# An antibody Fv against a bacterial DUF4268 domain-containing protein

Target sequence: MKDYAKVVIEKKGLSSLQESINIGKQVMEQKLAAYKKKIEKFEQARGMDTKTFTMLFNKGELGDNKEWIEWDHVANVANLLNRKIHDLENLKYEY

Starting Fv, numbered sequentially along each chain: VH: EVQLVQSGAEVKKPGESLKISCKGSGYTFTDYFLHWVRQAPGQRLEWMGSINPRYGTPAYNQKFKDRFVFSLDTSVSTAYLQISSLKAEDTAVYYCARYSETGFDYWGQGTTVTVSS VL: DIQMTQSPSSVSASVGDRVTITCSASQGNSDLLNWYQQKPGKAPKLLIYHANKLQSGVPSRFSGSGSGTDFTLTISSLQPEDFATYYCQYNYDGSYTFGGGTKLEIK

Computed backbone of the complex, before any changes:
């Protein structure tokens, strides 16, 4: 069961709210694209996908390397941005 | 069941080209990097490189940067190894293998390539 | 590039014997060292992953040990189906390097 919140605004302010949300989404999409490029570079250098890396990293199988911490961080930020973009795409508007 | 099925044996002359296929089934093809491994007769296994199955971006062992091209067609879950300007020293068995958290857990059956005059 | 030194290059043994095979990497701090069995005309089969973890379906007479750069595969009581060539494979710094192999032959 989804947990919805409702926001009440005057109808004349709706277009300004929607424009601001769209700008914020565009900024997050731009950041996400940059993090995806970083992820691709990590994967390319190591010959494995990030899901496989995350499993190995979380189990302590990779040994000590500062690059692993950076890869994990970049993967977590990318997941967060993707989740936030998805949340904005699922907004419902009632007039 | 995870399977990697490779194309059949090839007999070629020096200077010719060939293309080996490796079709994956029983798993999400785009979830795992696919690697190519060569074994010349009586020799050790030799890692050639990998391909990102999501983007099709290859990475090569320095030794295999020339004449060897990795590619893929994700619509049919198939990776390809193309070898151009074949030489006698290219005579080997060529394997594809996927890399997972347990290592190279699934391998193709191998494709025997013979290059002779 | 890393070099893998696998020894011995061959060993002759009888059913029931204990066999030990070693691999040394020229450098590394990874425990991503795997052991494979290969029979003539067949693809390699994963036995041990991450130095000491037994792959599903592999008999418990196979075991692995070691860390960092020095690793060992042990077969505690050799069976007829164990006569094959064994390879280690090390994953370090984007390189996937195989040892030279150890051919295990019947005495």

None of these binders was made or assayed, so every structure and outcome here is a computed prediction.

## Around target Arg46 and Gly47

The first step put arginine in place of VL Tyr96, which hydrogen-bonded to the backbone of target Arg46 and Gly47. In its presence, predicted binding appeared diminished, and the starting design remained the parent. The complex could not be modelled reliably, but a positive charge beside Arg46 may have been unwelcome.

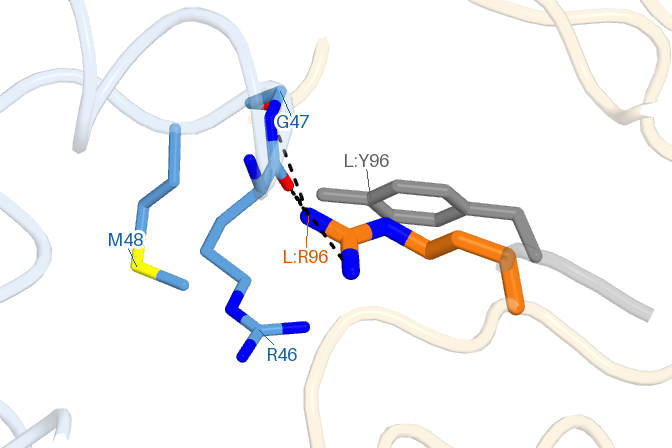
Arginine (orange) in place of VL Tyr96 (gray), with target Arg46, Gly47 and Met48 (blue). In every panel, a dashed line is a polar contact in that particular model; only those that persist from model to model count as bonds in the text.

Next came threonine in place of VH Phe33, whose ring lay against target Glu43, Gly47, Met48 and Asp49. With threonine there, the target was predicted to be engaged less well than by the parent. No dependable structure emerged; presumably so small a side chain could not cover the same surface.

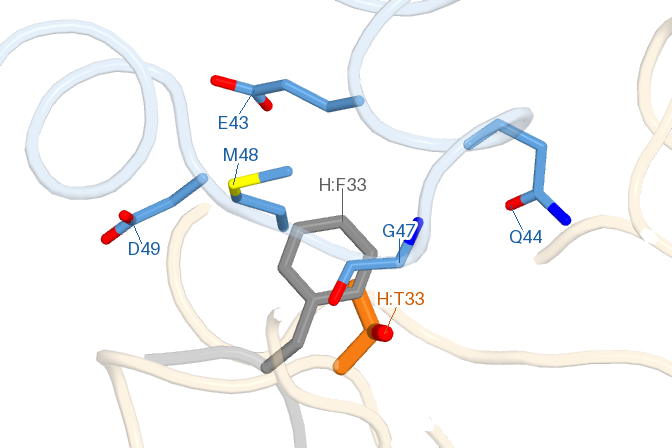
Threonine in place of VH Phe33, with target Glu43, Gly47, Met48 and Asp49.

## The flanking contacts

Phenylalanine in place of VH Thr57, which rested on target Gln44, was paired with proline in place of VL Leu32, which touched target Leu56 and Leu62. From what the model said, the pair likely diminished binding. The binder's placement was uncertain, and either added bulk or a constrained backbone could have been responsible.

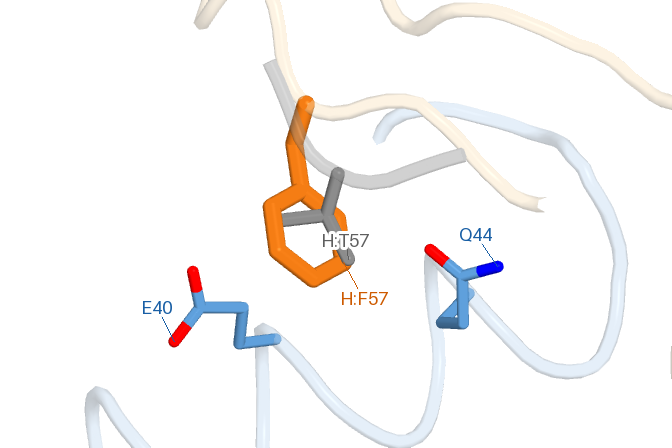
Phenylalanine in place of VH Thr57, with target Glu40 and Gln44.

Another step combined aspartate in place of VH Ser100, which grazed target Thr52, with phenylalanine in place of VL Gly94, which brushed target Ala45 and Arg46. Against the parent, this likely lost on binding. Without a trustworthy structure, the two effects could not be separated.

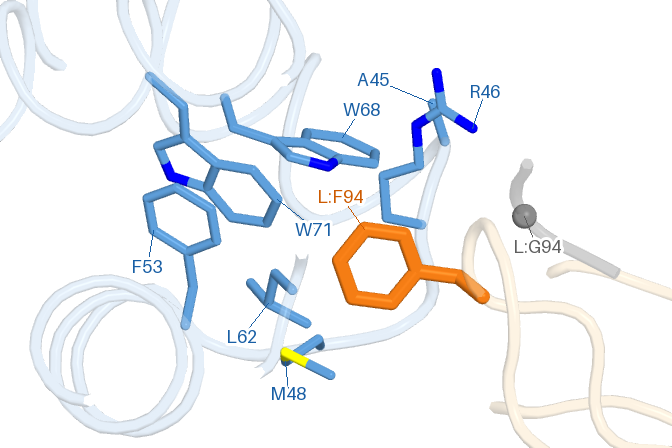
Phenylalanine in place of VL Gly94, with target residues including Ala45, Arg46 and Trp68.

Isoleucine was then tried in place of VL Leu32, against the same two target leucines. In its presence, modelled binding appeared diminished, and no binding mode was well defined. Since the two residues are equally large and similarly hydrophobic, shape probably mattered: isoleucine branches closer to the backbone.

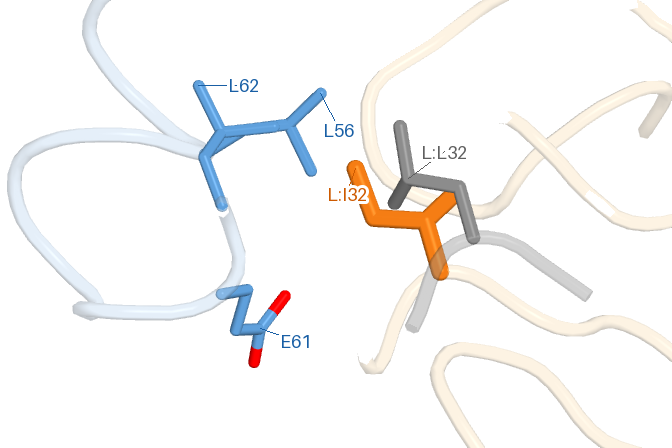
Isoleucine in place of VL Leu32, with target Leu56, Glu61 and Leu62.

## The VH CDR3 loop

The next substitution was leucine in place of VH Tyr99, which packed against target Met48. With leucine there, the target was predicted to be engaged better, and this design became the parent. Leu99 kept the Met48 contact, while VL Tyr96 lost its hydrogen bond to target Gly47. A compact, nonpolar side chain may have suited methionine better, though the contacts alone did not explain the gain.

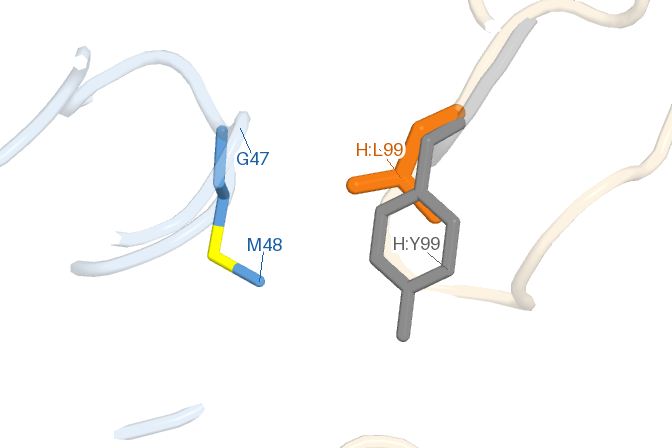
Leucine in place of VH Tyr99, with target Gly47 and Met48.

Phenylalanine followed in place of VH Glu101, which lay against target Met55 and Leu56. According to the model, it likely diminished binding, and it left the binder's position unresolved. Despite those hydrophobic neighbours, the ring may have been too bulky, or the charge useful.

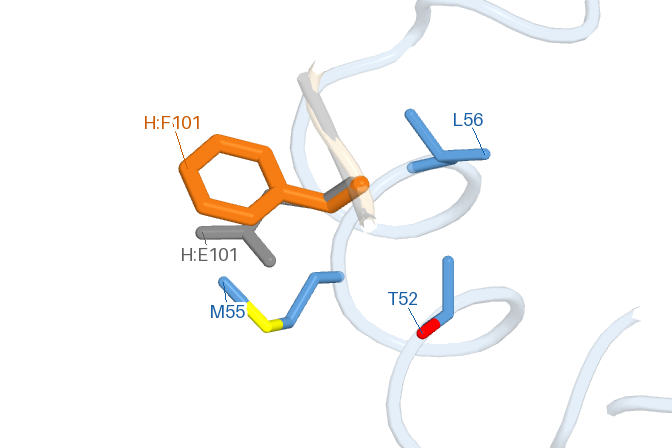
Phenylalanine in place of VH Glu101, with target Thr52, Met55 and Leu56.

## Target Met48 and the Glu61 loop

Lysine was introduced in place of VL Asp31, which had only a glancing contact with target Glu61. Against the parent, it likely won on binding, and it was carried forward. Lys31 packed against Glu61, and their backbones formed a hydrogen bond. VL Asn29 also gained contact with target Gly63, and VL Ser30 with target Leu62. Removing a negative charge beside Glu61 plausibly let the two loops settle together.

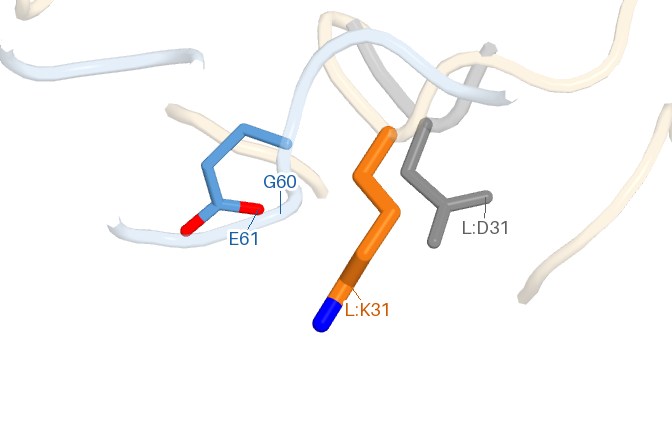
Lysine in place of VL Asp31, with target Gly60 and Glu61.

Glutamate in place of VH Leu99, on target Met48, came together with isoleucine in place of VL Leu32, now touching target Leu56 and Glu61. In their presence, predicted binding appeared greatly diminished, and no credible complex was obtained. A charge against methionine could have been costly, but isoleucine had already fared poorly alone, so the loss could not be assigned to glutamate.

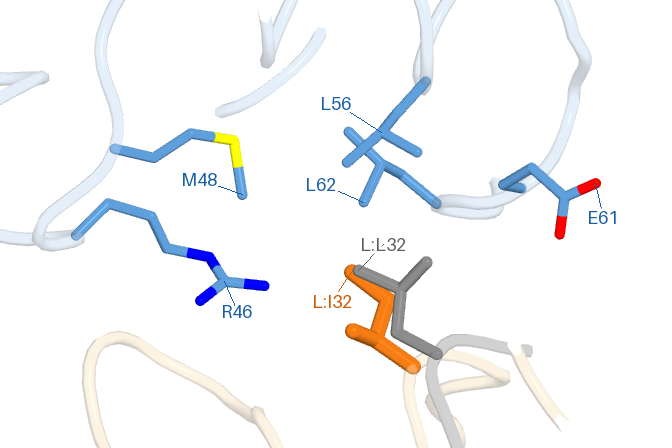
Isoleucine in place of VL Leu32, with target residues including Leu56, Glu61 and Leu62.

Leucine was then placed at VL Asn91, which only skimmed target Met48. With it, the modelled target was engaged less well than by the parent. Leu91 made no persistent contact with the target, so it may have given up a polar role within the Fv for nothing in return.

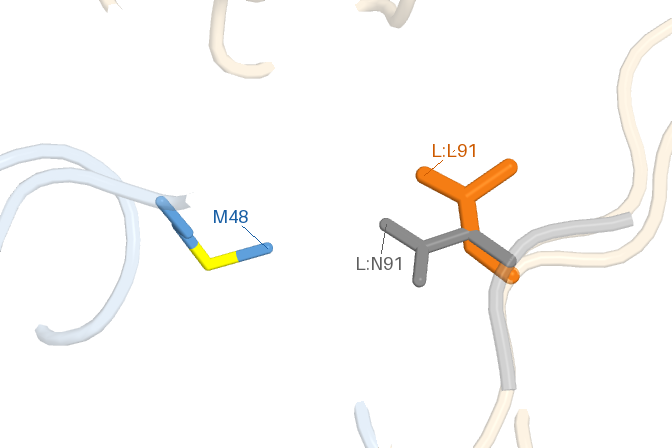
Leucine in place of VL Asn91, with target Met48.

Arginine in place of VL Tyr96 returned on the current parent, where the tyrosine packed against target Arg46 and hydrogen-bonded to its backbone. From what the model said, it likely diminished binding sharply. Arg96 kept the hydrogen bond but not the packing. VH Ala59 and VL Leu32 picked up contacts, but VL Asn29, Ser30 and Lys31 each lost one with the target loop, and VL Asp93 came near the like-charged target Glu67. The ring therefore seemed to offer support that a hydrogen bond alone could not.

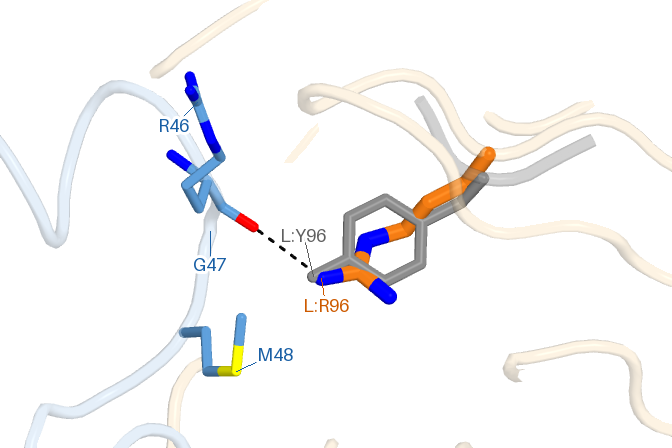
Arginine in place of VL Tyr96, with target Arg46, Gly47 and Met48.

The following step put tyrosine in place of VL Asn29, which touched target Gly63 and hydrogen-bonded to the backbone of target Asp64. Against the parent, it likely lost on binding. Tyr29 found no stable partner, VL Ser30 left target Leu62, and VL Lys31 lost both interactions with target Glu61. The small amide had probably anchored this whole stretch.

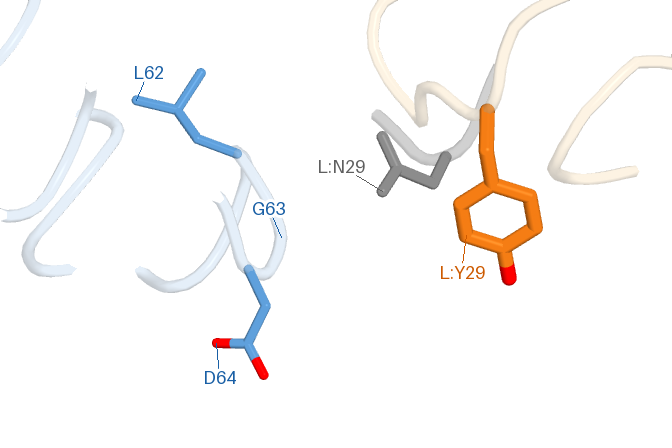
Tyrosine in place of VL Asn29, with target Leu62, Gly63 and Asp64.

Proline was next tried alone in place of VL Leu32, which sat against target Leu56 and Glu61. In its presence, computed binding appeared severely diminished. The model gave no reliable arrangement, but proline lacks leucine's reach and may have distorted the loop.

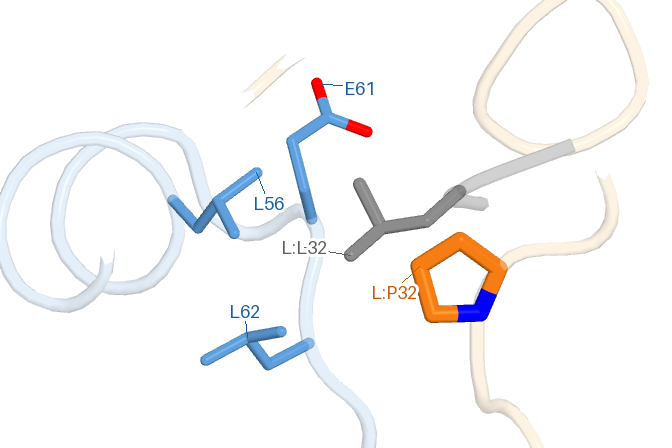
Proline in place of VL Leu32, with target Leu56, Glu61 and Leu62.

## The target helix and its neighbours

Aspartate in place of VH Phe33, still covering target Glu43, Gly47, Met48 and Asp49, was combined with arginine in place of VH Thr57, which touched target Gln44 and now hydrogen-bonded to target Glu40. With both in place, the target was predicted to be engaged far worse than by the parent. The geometry was too uncertain to interpret. Losing the ring and adding an acid near two others looked unfavorable, though arginine may have contributed.

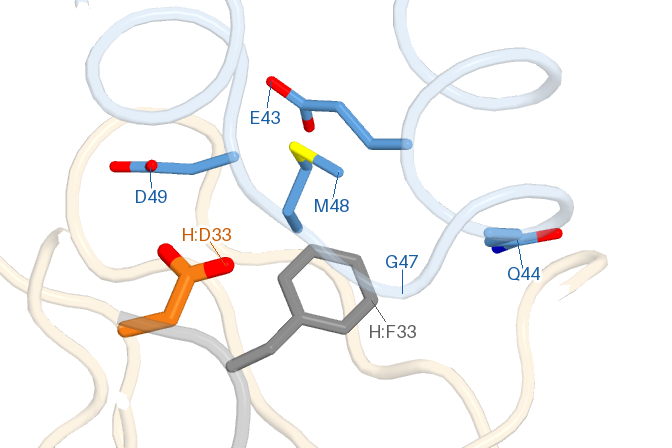
Aspartate in place of VH Phe33, with target Glu43, Gly47, Met48 and Asp49.

Phenylalanine then went in place of VL Asp93, the salt-bridge partner of target Arg46. By the model's account, it likely diminished binding. The ring lay against target Arg46, Asn65, Glu67 and Trp68, but this broader contact apparently did not repay the lost charge pair.

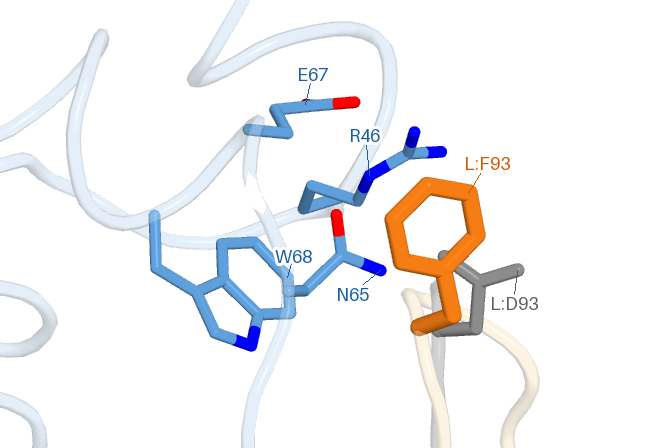
Phenylalanine in place of VL Asp93, with target Arg46, Asn65, Glu67 and Trp68.

One step put leucines in place of both VH Tyr32, which grazed target Asp49, and VH Tyr55, which packed against target Glu40. Against the parent, the pair likely won on binding, and both were kept. VH Leu32 lightly touched target Asp49 and Thr52, VH Leu55 stayed on Glu40, and VH Thr57 lost its hydrogen bond to Glu40. These shifts did not account for the gain, and neither leucine was tried alone.

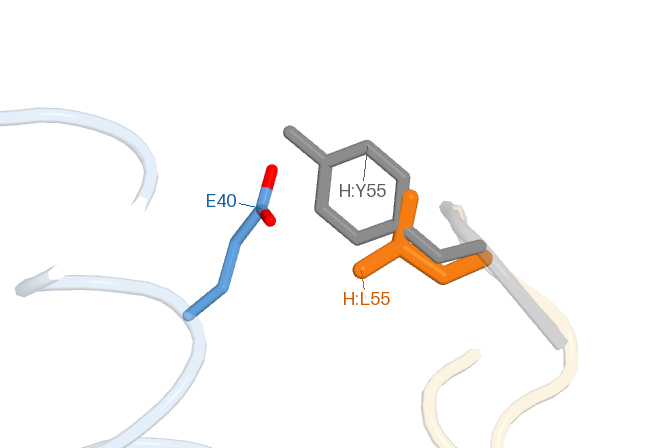
Leucine in place of VH Tyr55, with target Glu40.

Asparagine in place of VH Asp31, at the fringe of target Asp49, was paired with arginine in place of VL Gly94, which brushed target Ala45 and Arg46. In their presence, predicted binding appeared diminished. Asn31 remained peripheral. Arg94 formed a salt bridge with target Glu67 but pressed against the like-charged Arg46, while VL Asp93 lost its bridge to Arg46 and approached Glu67. This rearrangement of charges was a plausible cause, although the substitutions were not separated.

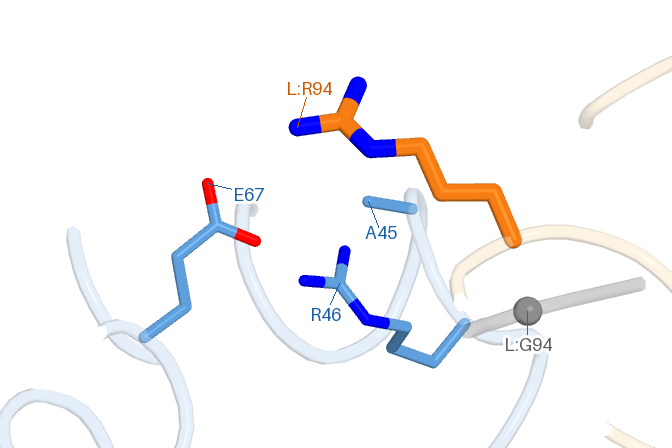
Arginine in place of VL Gly94, with target Ala45, Arg46 and Glu67.

## What the target wants

The best design carried leucines in place of VH Tyr32, Tyr55 and Tyr99, and lysine in place of VL Asp31. It was predicted to bind far better than the start, with moderate confidence in the modelled interface.

Its sequence: VH: EVQLVQSGAEVKKPGESLKISCKGSGYTFTDLFLHWVRQAPGQRLEWMGSINPRLGTPAYNQKFKDRFVFSLDTSVSTAYLQISSLKAEDTAVYYCARLSETGFDYWGQGTTVTVSS VL: DIQMTQSPSSVSASVGDRVTITCSASQGNSKLLNWYQQKPGKAPKLLIYHANKLQSGVPSRFSGSGSGTDFTLTISSLQPEDFATYYCQYNYDGSYTFGGGTKLEIK

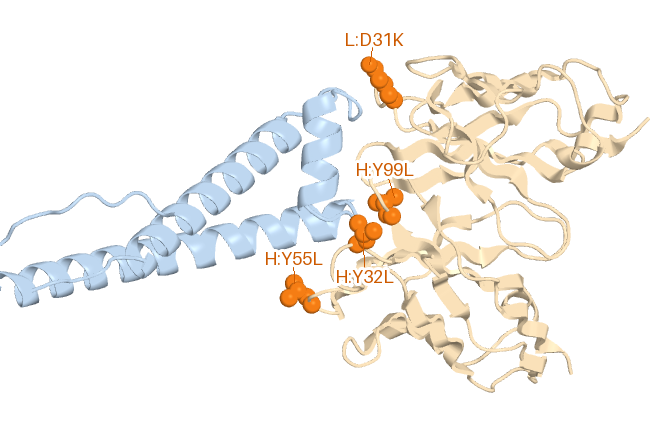
The final complex, with the target pale blue, the binder pale orange and the side chains that differ from the start as orange spheres.

Around target Arg46 to Met48, the predictions favored aromatic rings at VH Phe33 and VL Tyr96, a nonpolar leucine at VH 99, and an acid at VL Asp93 to pair with Arg46. Along the target loop from Glu61 to Asp64, they favored the small polar VL Asn29, lysine at VL 31, and specifically leucine at VL 32. Glutamate was preferred to phenylalanine at VH 101, and in the best design it paired with target Lys59. Leucines at VH 32 and 55 were supported only together.

Never varied, but also part of the modelled interface, were the salt bridges from VH Arg54 to target Glu43 and VL Lys53 to target Glu61, and the hydrogen bonds from VH His35 to target Gly47 and VH Pro58 to target Gln44.

The predictions argued against positive charge beside target Arg46, an acid at VL 31, isoleucine or proline at VL 32, and large rings in place of the polar residues that held the edges of the site.